# Substitutions in a minibinder against a Pseudovibrio PAS domain protein

Target, a PAS domain protein from Pseudovibrio: MTTIINYPTNIAEQGLLGSQAAQLFETWRENSFCLNHNFLELLPYLNHFANPMDNAGVTDILMVGDKSYLASVYGASWTNDSPLKRAQVDPVLMKTVSTDYEISAQSLAPRLDLLCTPIALPQGGVEFVHYFRIILPFRLKHGNITLFSYASPVHQ

Starting minibinder: SKREETMERAKGIFDDLVDQIDDYADLVKAGASKEQLEEYKKLKQKYVSLIFQILDLVLAGDPKYYDRIEELMAEAQETKNQIMEVKNQ

Predicted complex (target, then binder):
Amino acid sequence: MTTIINYPTNIAEQGLLGSQAAQLFETWRENSFCLNHNFLELLPYLNHFANPMDNAGVTDILMVGDKSYLASVYGASWTNDSPLKRAQVDPVLMKTVSTDYEISAQSLAPRLDLLCTPIALPQGGVEFVHYFRIILPFRLKHGNITLFSYASPVHQ
Amino acid sequence: SKREETMERAKGIFDDLVDQIDDYADLVKAGASKEQLEEYKKLKQKYVSLIFQILDLVLAGDPKYYDRIEELMAEAQETKNQIMEVKNQ
């Protein structure tokens, strides 16, 4: 069962979830919804998601950072393989999380969420993950809104 | 310096990527086939992976990597050309 709890973003902005999350928010605020090369050194830690409003109500994984938590959970083979293999992971979970991405896109506001969910691994088996996730909306040249996310495991 | 020049070129490659991010939503709206969208996503992931490799080598700062960086930048340009070909199918 997937649980998602929304939190005020100031927890991450103040560095309570680590300096990289704080740096990501600072960079986002300083660039006024624009994705540009100021994010270059952060990009390996980020994942690009389709706006559900432009994809029949369901997000999709468009790019995966090779240092992202998502890449660490699913592995390098999955990260670099065909998007068809990646799309087969868990369509119920993708539909579930689409609401969060849609809300961020519609409001043009970041989200901070805490997630606990079972993950079906590509090699088989199930792993329970507990992580926070930041969703950031970006306005593109044609006025389209897209989303990037950062995730990190919650540790004791 | 050579490191600063190479970083500026890497920034240019990233900005080219950003210019192409809109294309997925536009391709969907134009009725692109599932095969076209999957090839587009595959090429975009390859392009991003090349950016990550270039960035790692630039940040390492070792002059022995400059020939490899140039090879990766050429491959990134070729991948960009392939993305443009898929968009025009």

All structures and outcomes described here were computed, and none was measured.

1. Evaluating F52→K suggested far poorer predicted binding than that of the starting design. The phenylalanine, on binder helix 2, had rested against target L43, P44, G65 and D66. Lysine kept only D66, and the salt bridge from binder D56 to target K67 also disappeared. A charged side chain probably suited this partly nonpolar patch badly, despite the nearby aspartate. The starting design remained the current lead.

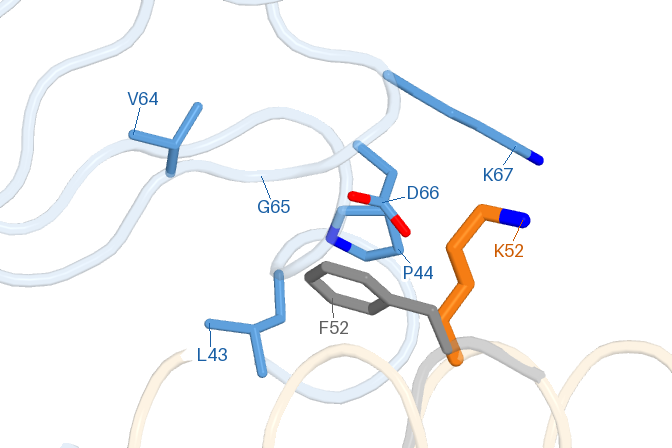
F52→K beside target L43, P44, G65, D66 and K67, with the old side chain gray, the new one orange and target residues blue. In every panel, a dashed line is a polar contact in that particular model; the text goes by what most predictions agree on, which may be fewer bonds.

2. With K42→I made on helix 2, the binder was expected to bind about as well as the current lead. The lysine had touched target P83, whereas isoleucine found no consistent partner. That contact apparently contributed little, and the candidate was set aside.

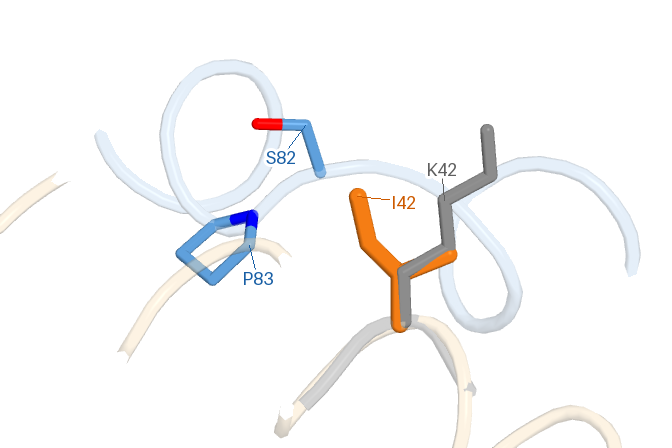
K42→I, shown with target S82 and P83.

3. When F52→M went into the binder, predicted affinity rose. Methionine covered the same target residues as the ring had: L43, P44, G65 and D66. Along helix 2, binder K44 gained a hydrogen bond to target H48, while binder Q45 and V48 met target M63 and L43, respectively. On helix 1, I21 lost target H48, L140 and T146. A flexible but still nonpolar side chain may have let helix 2 settle more comfortably. This candidate became the current lead.

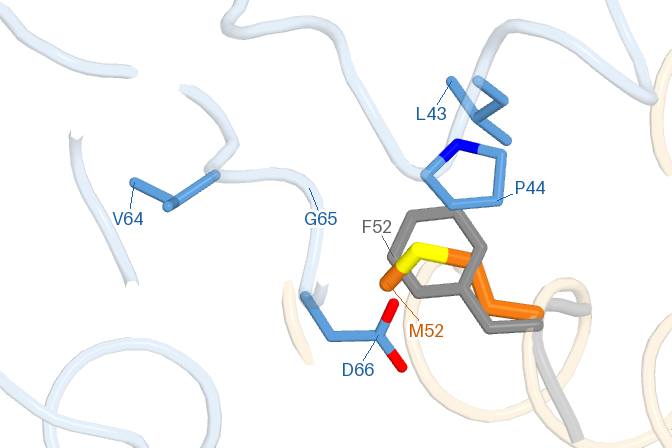
F52→M, shown with target L43, P44, V64, G65 and D66.

4. The computed change in binding for D19→P was a large decrease. The backbone of binder D19 had hydrogen-bonded to target K141, which proline only grazed. Proline lacks an amide hydrogen and fits poorly within a helix, so I suspected that it strained helix 1 as well as removing that bond. The substitution was dropped.

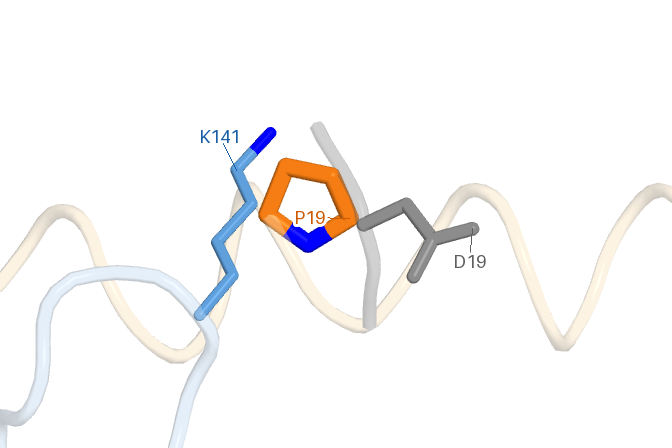
D19→P, shown with target K141.

5. K29→R appeared in the model to leave the binder about as potent as the current lead. From helix 1, arginine reproduced the lysine's salt bridge with target D54 and its hydrogen bond to target N144, as one might expect of another long, positive side chain. Lysine stayed.

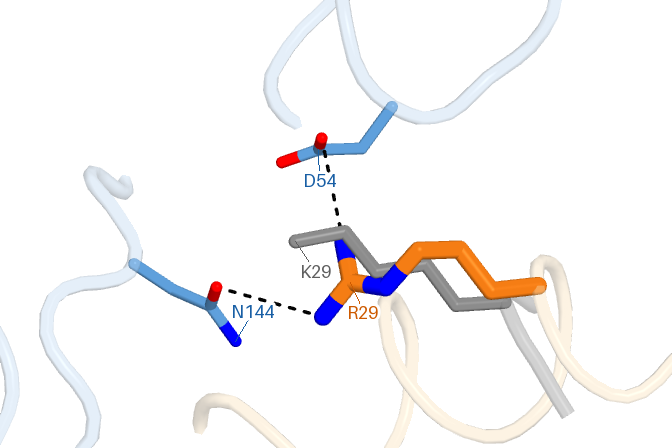
K29→R, shown with target D54 and N144.

6. Assessment of K44→M pointed to better predicted binding. The lysine, on helix 2, had hydrogen-bonded to target H48, yet methionine made no lasting contact with the target, so its own contacts did not explain the gain. The benefit may have been indirect: binder I21 returned to target H48, binder F14 reached target F39, and binder D19 formed a salt bridge with target K141, although some packing against target A50, D54 and P83 was lost. The current lead now carried K44→M + F52→M.

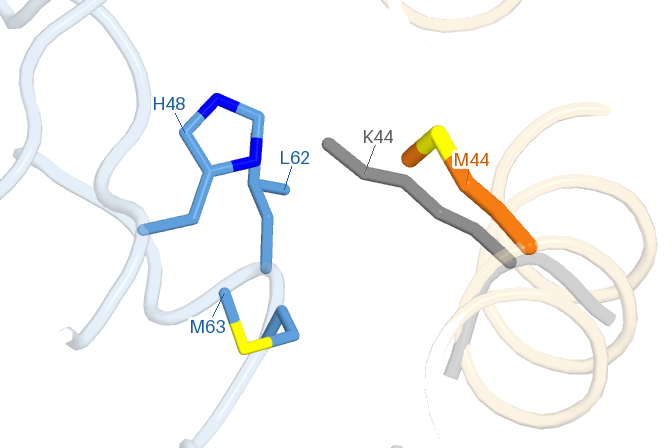
K44→M, shown with target H48, L62 and M63.

7. Once D26→N was made, the binder was predicted to bind about equally well. This helix 1 aspartate had hydrogen-bonded to target H142 and N144, and asparagine kept only the bond to N144. Binder D22 also lost its bonds to the target backbone at K141 and H142. The polar network seemed to have some slack, and the current lead was unchanged.

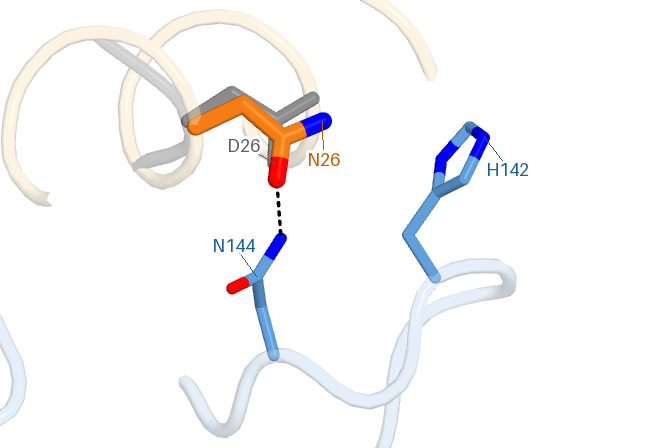
D26→N, shown with target H142 and N144.

8. When D23→S was introduced on helix 1, modelled affinity held roughly steady. The aspartate had only brushed target H142, and serine had no stable contact, consistent with a position at the margin of the interface. The loss of a hydrogen bond from binder D22 to target H142 had no evident cost. Serine was not carried forward.

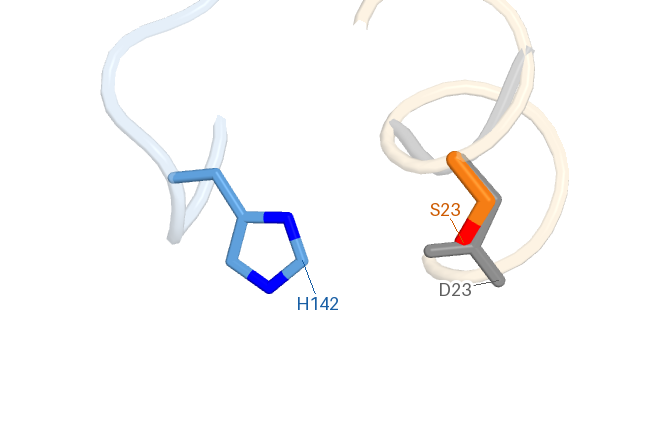
D23→S, shown with target H142.

9. For V18→K, the predicted effect on binding was a decrease. Both side chains reached target L35 from helix 1, but with lysine, binder F14 lost target F39, and binder D15 lost its packing against target H37 and its bond to that residue's backbone. A long, charged side chain beside a leucine probably unsettled the neighbouring turn of the helix. Valine was retained.

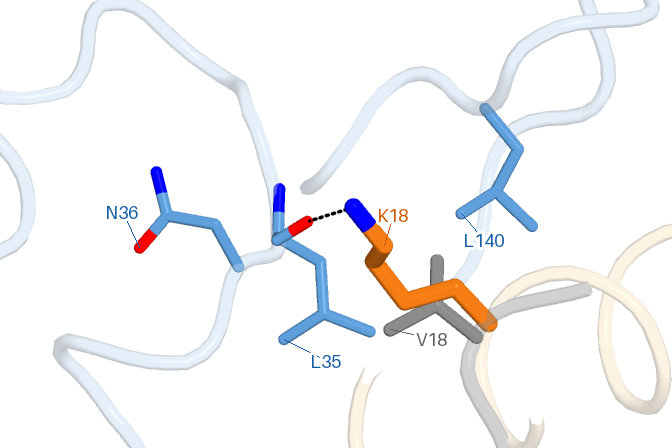
V18→K, shown with target L35, N36 and L140.

10. K29→Q left the binder's expected potency close to that of the current lead. In that design, the lysine lay against target D54 and hydrogen-bonded to target N144. Glutamine bonded to D54 instead, suggesting that a positive charge was unnecessary here. The candidate was not adopted.

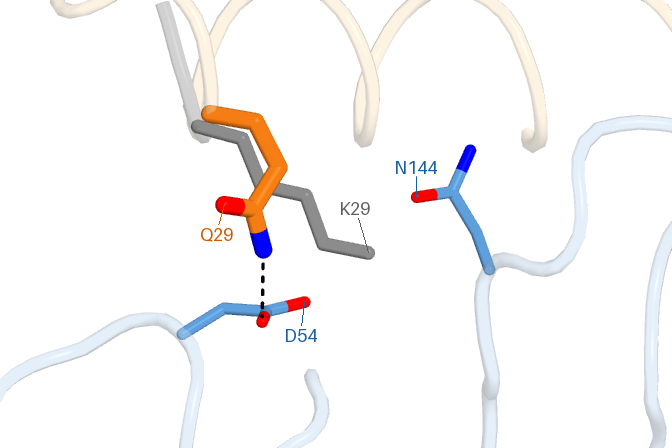
K29→Q, shown with target D54 and N144.

11. Modelling V28→G suggested essentially unchanged binding. Removing this helix 1 side chain ended its contact with target D54, while binder K29 gained a salt bridge to the same aspartate. Either the bridge compensated or the valine had added little. The current lead stood.

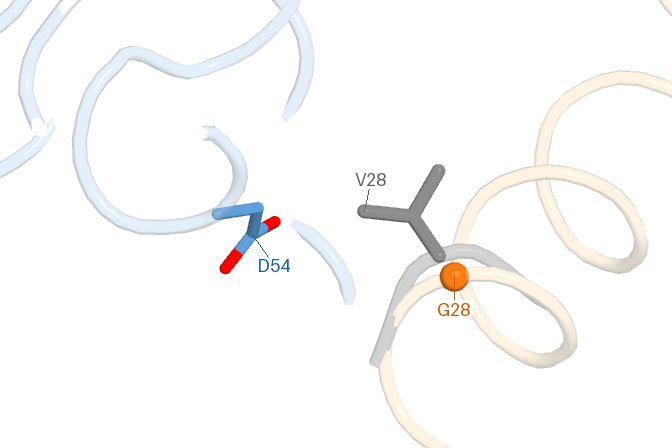
V28→G, shown with target D54.

12. With K29→S in place, the binder was expected to bind much as before. The short serine gave up the lysine's contact with target D54 and scarcely reached target N144. Taken with arginine and glutamine, this implied that little depended on the side chain at binder position 29. Lysine was again kept.

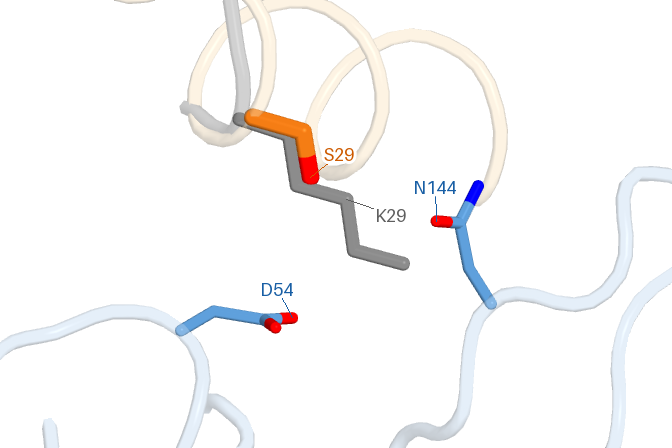
K29→S, shown with target D54 and N144.

13. When I51→Y was put into helix 2, predicted affinity stayed about level. Tyrosine preserved the isoleucine's contact with target L43, and it also leaned on target L40 and hydrogen-bonded to its backbone. Binder L17 and I21 picked up target M63. However, binder L55 lost target L40 and E41, and binder D15 lost its bond to the backbone of target H37. Gains and losses may have cancelled, and isoleucine remained.

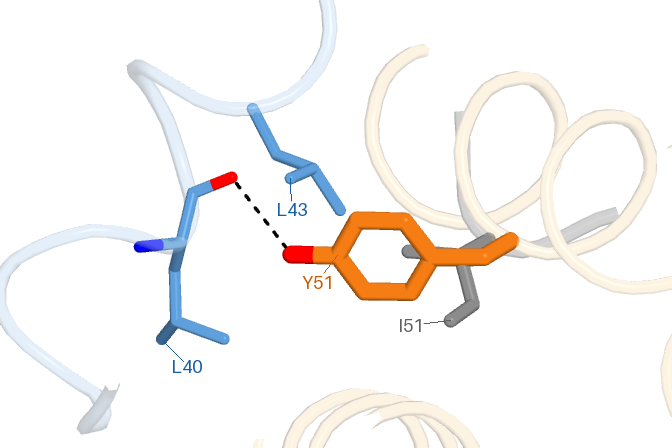
I51→Y, shown with target L40 and L43.

14. The calculated change in binding for D22→E was negligible. Like the aspartate, glutamate sat against target L140 and H142 and hydrogen-bonded to target N144 and the backbone of K141 and H142. It added packing against K141 but gave up some of the other bonds to H142 and N144. This stretch of the target seemed to accommodate either acid, and the current lead kept aspartate.

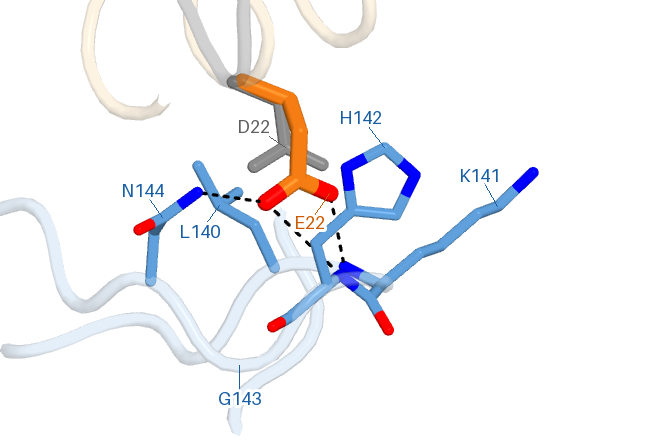
D22→E, shown with target L140, K141, H142, G143 and N144.

15. V28→L gave a binder of about the same predicted potency as the current lead. Leucine maintained the contact with target D54 and extended to target N55, while binder K41 lost target P83. As with glycine, side-chain size seemed to matter little here, and the substitution was not kept.

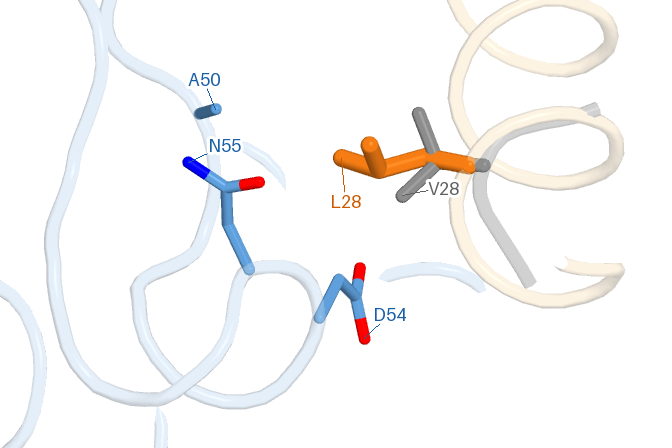
V28→L, shown with target A50, D54 and N55.

The best design overall was candidate 6, carrying K44→M + F52→M. It was predicted to bind far better than the starting design, and its interface was modelled with confidence.

Final minibinder: SKREETMERAKGIFDDLVDQIDDYADLVKAGASKEQLEEYKKLMQKYVSLIMQILDLVLAGDPKYYDRIEELMAEAQETKNQIMEVKNQ

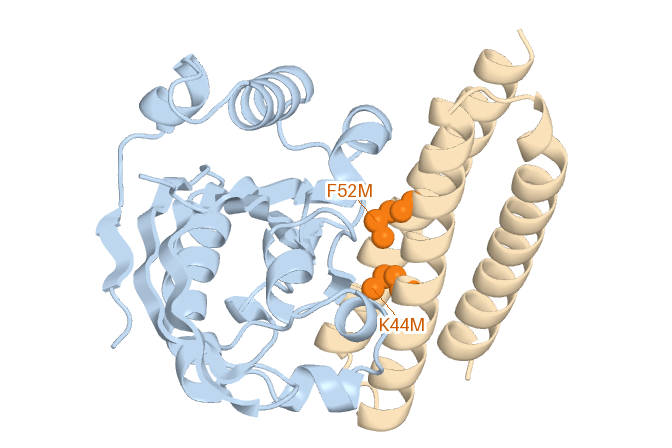
The whole final complex, with the target pale blue, the binder pale orange and the side chains of K44→M + F52→M as orange spheres.

For this target, the predictions favored a nonpolar face spread over two binder helices, with polar contacts around it. On helix 1, F14 lay among target L35, N36, H37, F39, L40 and L43. Binder V18 met target L35, and binder I21 met target H48, L140 and T146. On helix 2, V48, I51, M52 and L55 together covered target L40, E41, L43, P44, M63, G65 and D66. Methionine was preferred to phenylalanine at binder position 52 and to lysine at position 44, where it probably acted indirectly. Binder F14, I21, V48 and L55 were never varied, so their importance was inferred from contacts alone.

Among the polar contacts, the favored design placed an acid at binder position 22 against target residues 140 to 144, with aspartate and glutamate serving about equally. It also had salt bridges from binder D19, K41 and D56 to target K141, D60 and K67, respectively. Binder positions 23, 26, 28, 29, 42 and 51 tolerated the substitutions tried but gained nothing from them, even where contacts were added. The predictions argued against lysine at the nonpolar binder positions 18 and 52, especially the latter, and strongly against proline within helix 1 at position 19.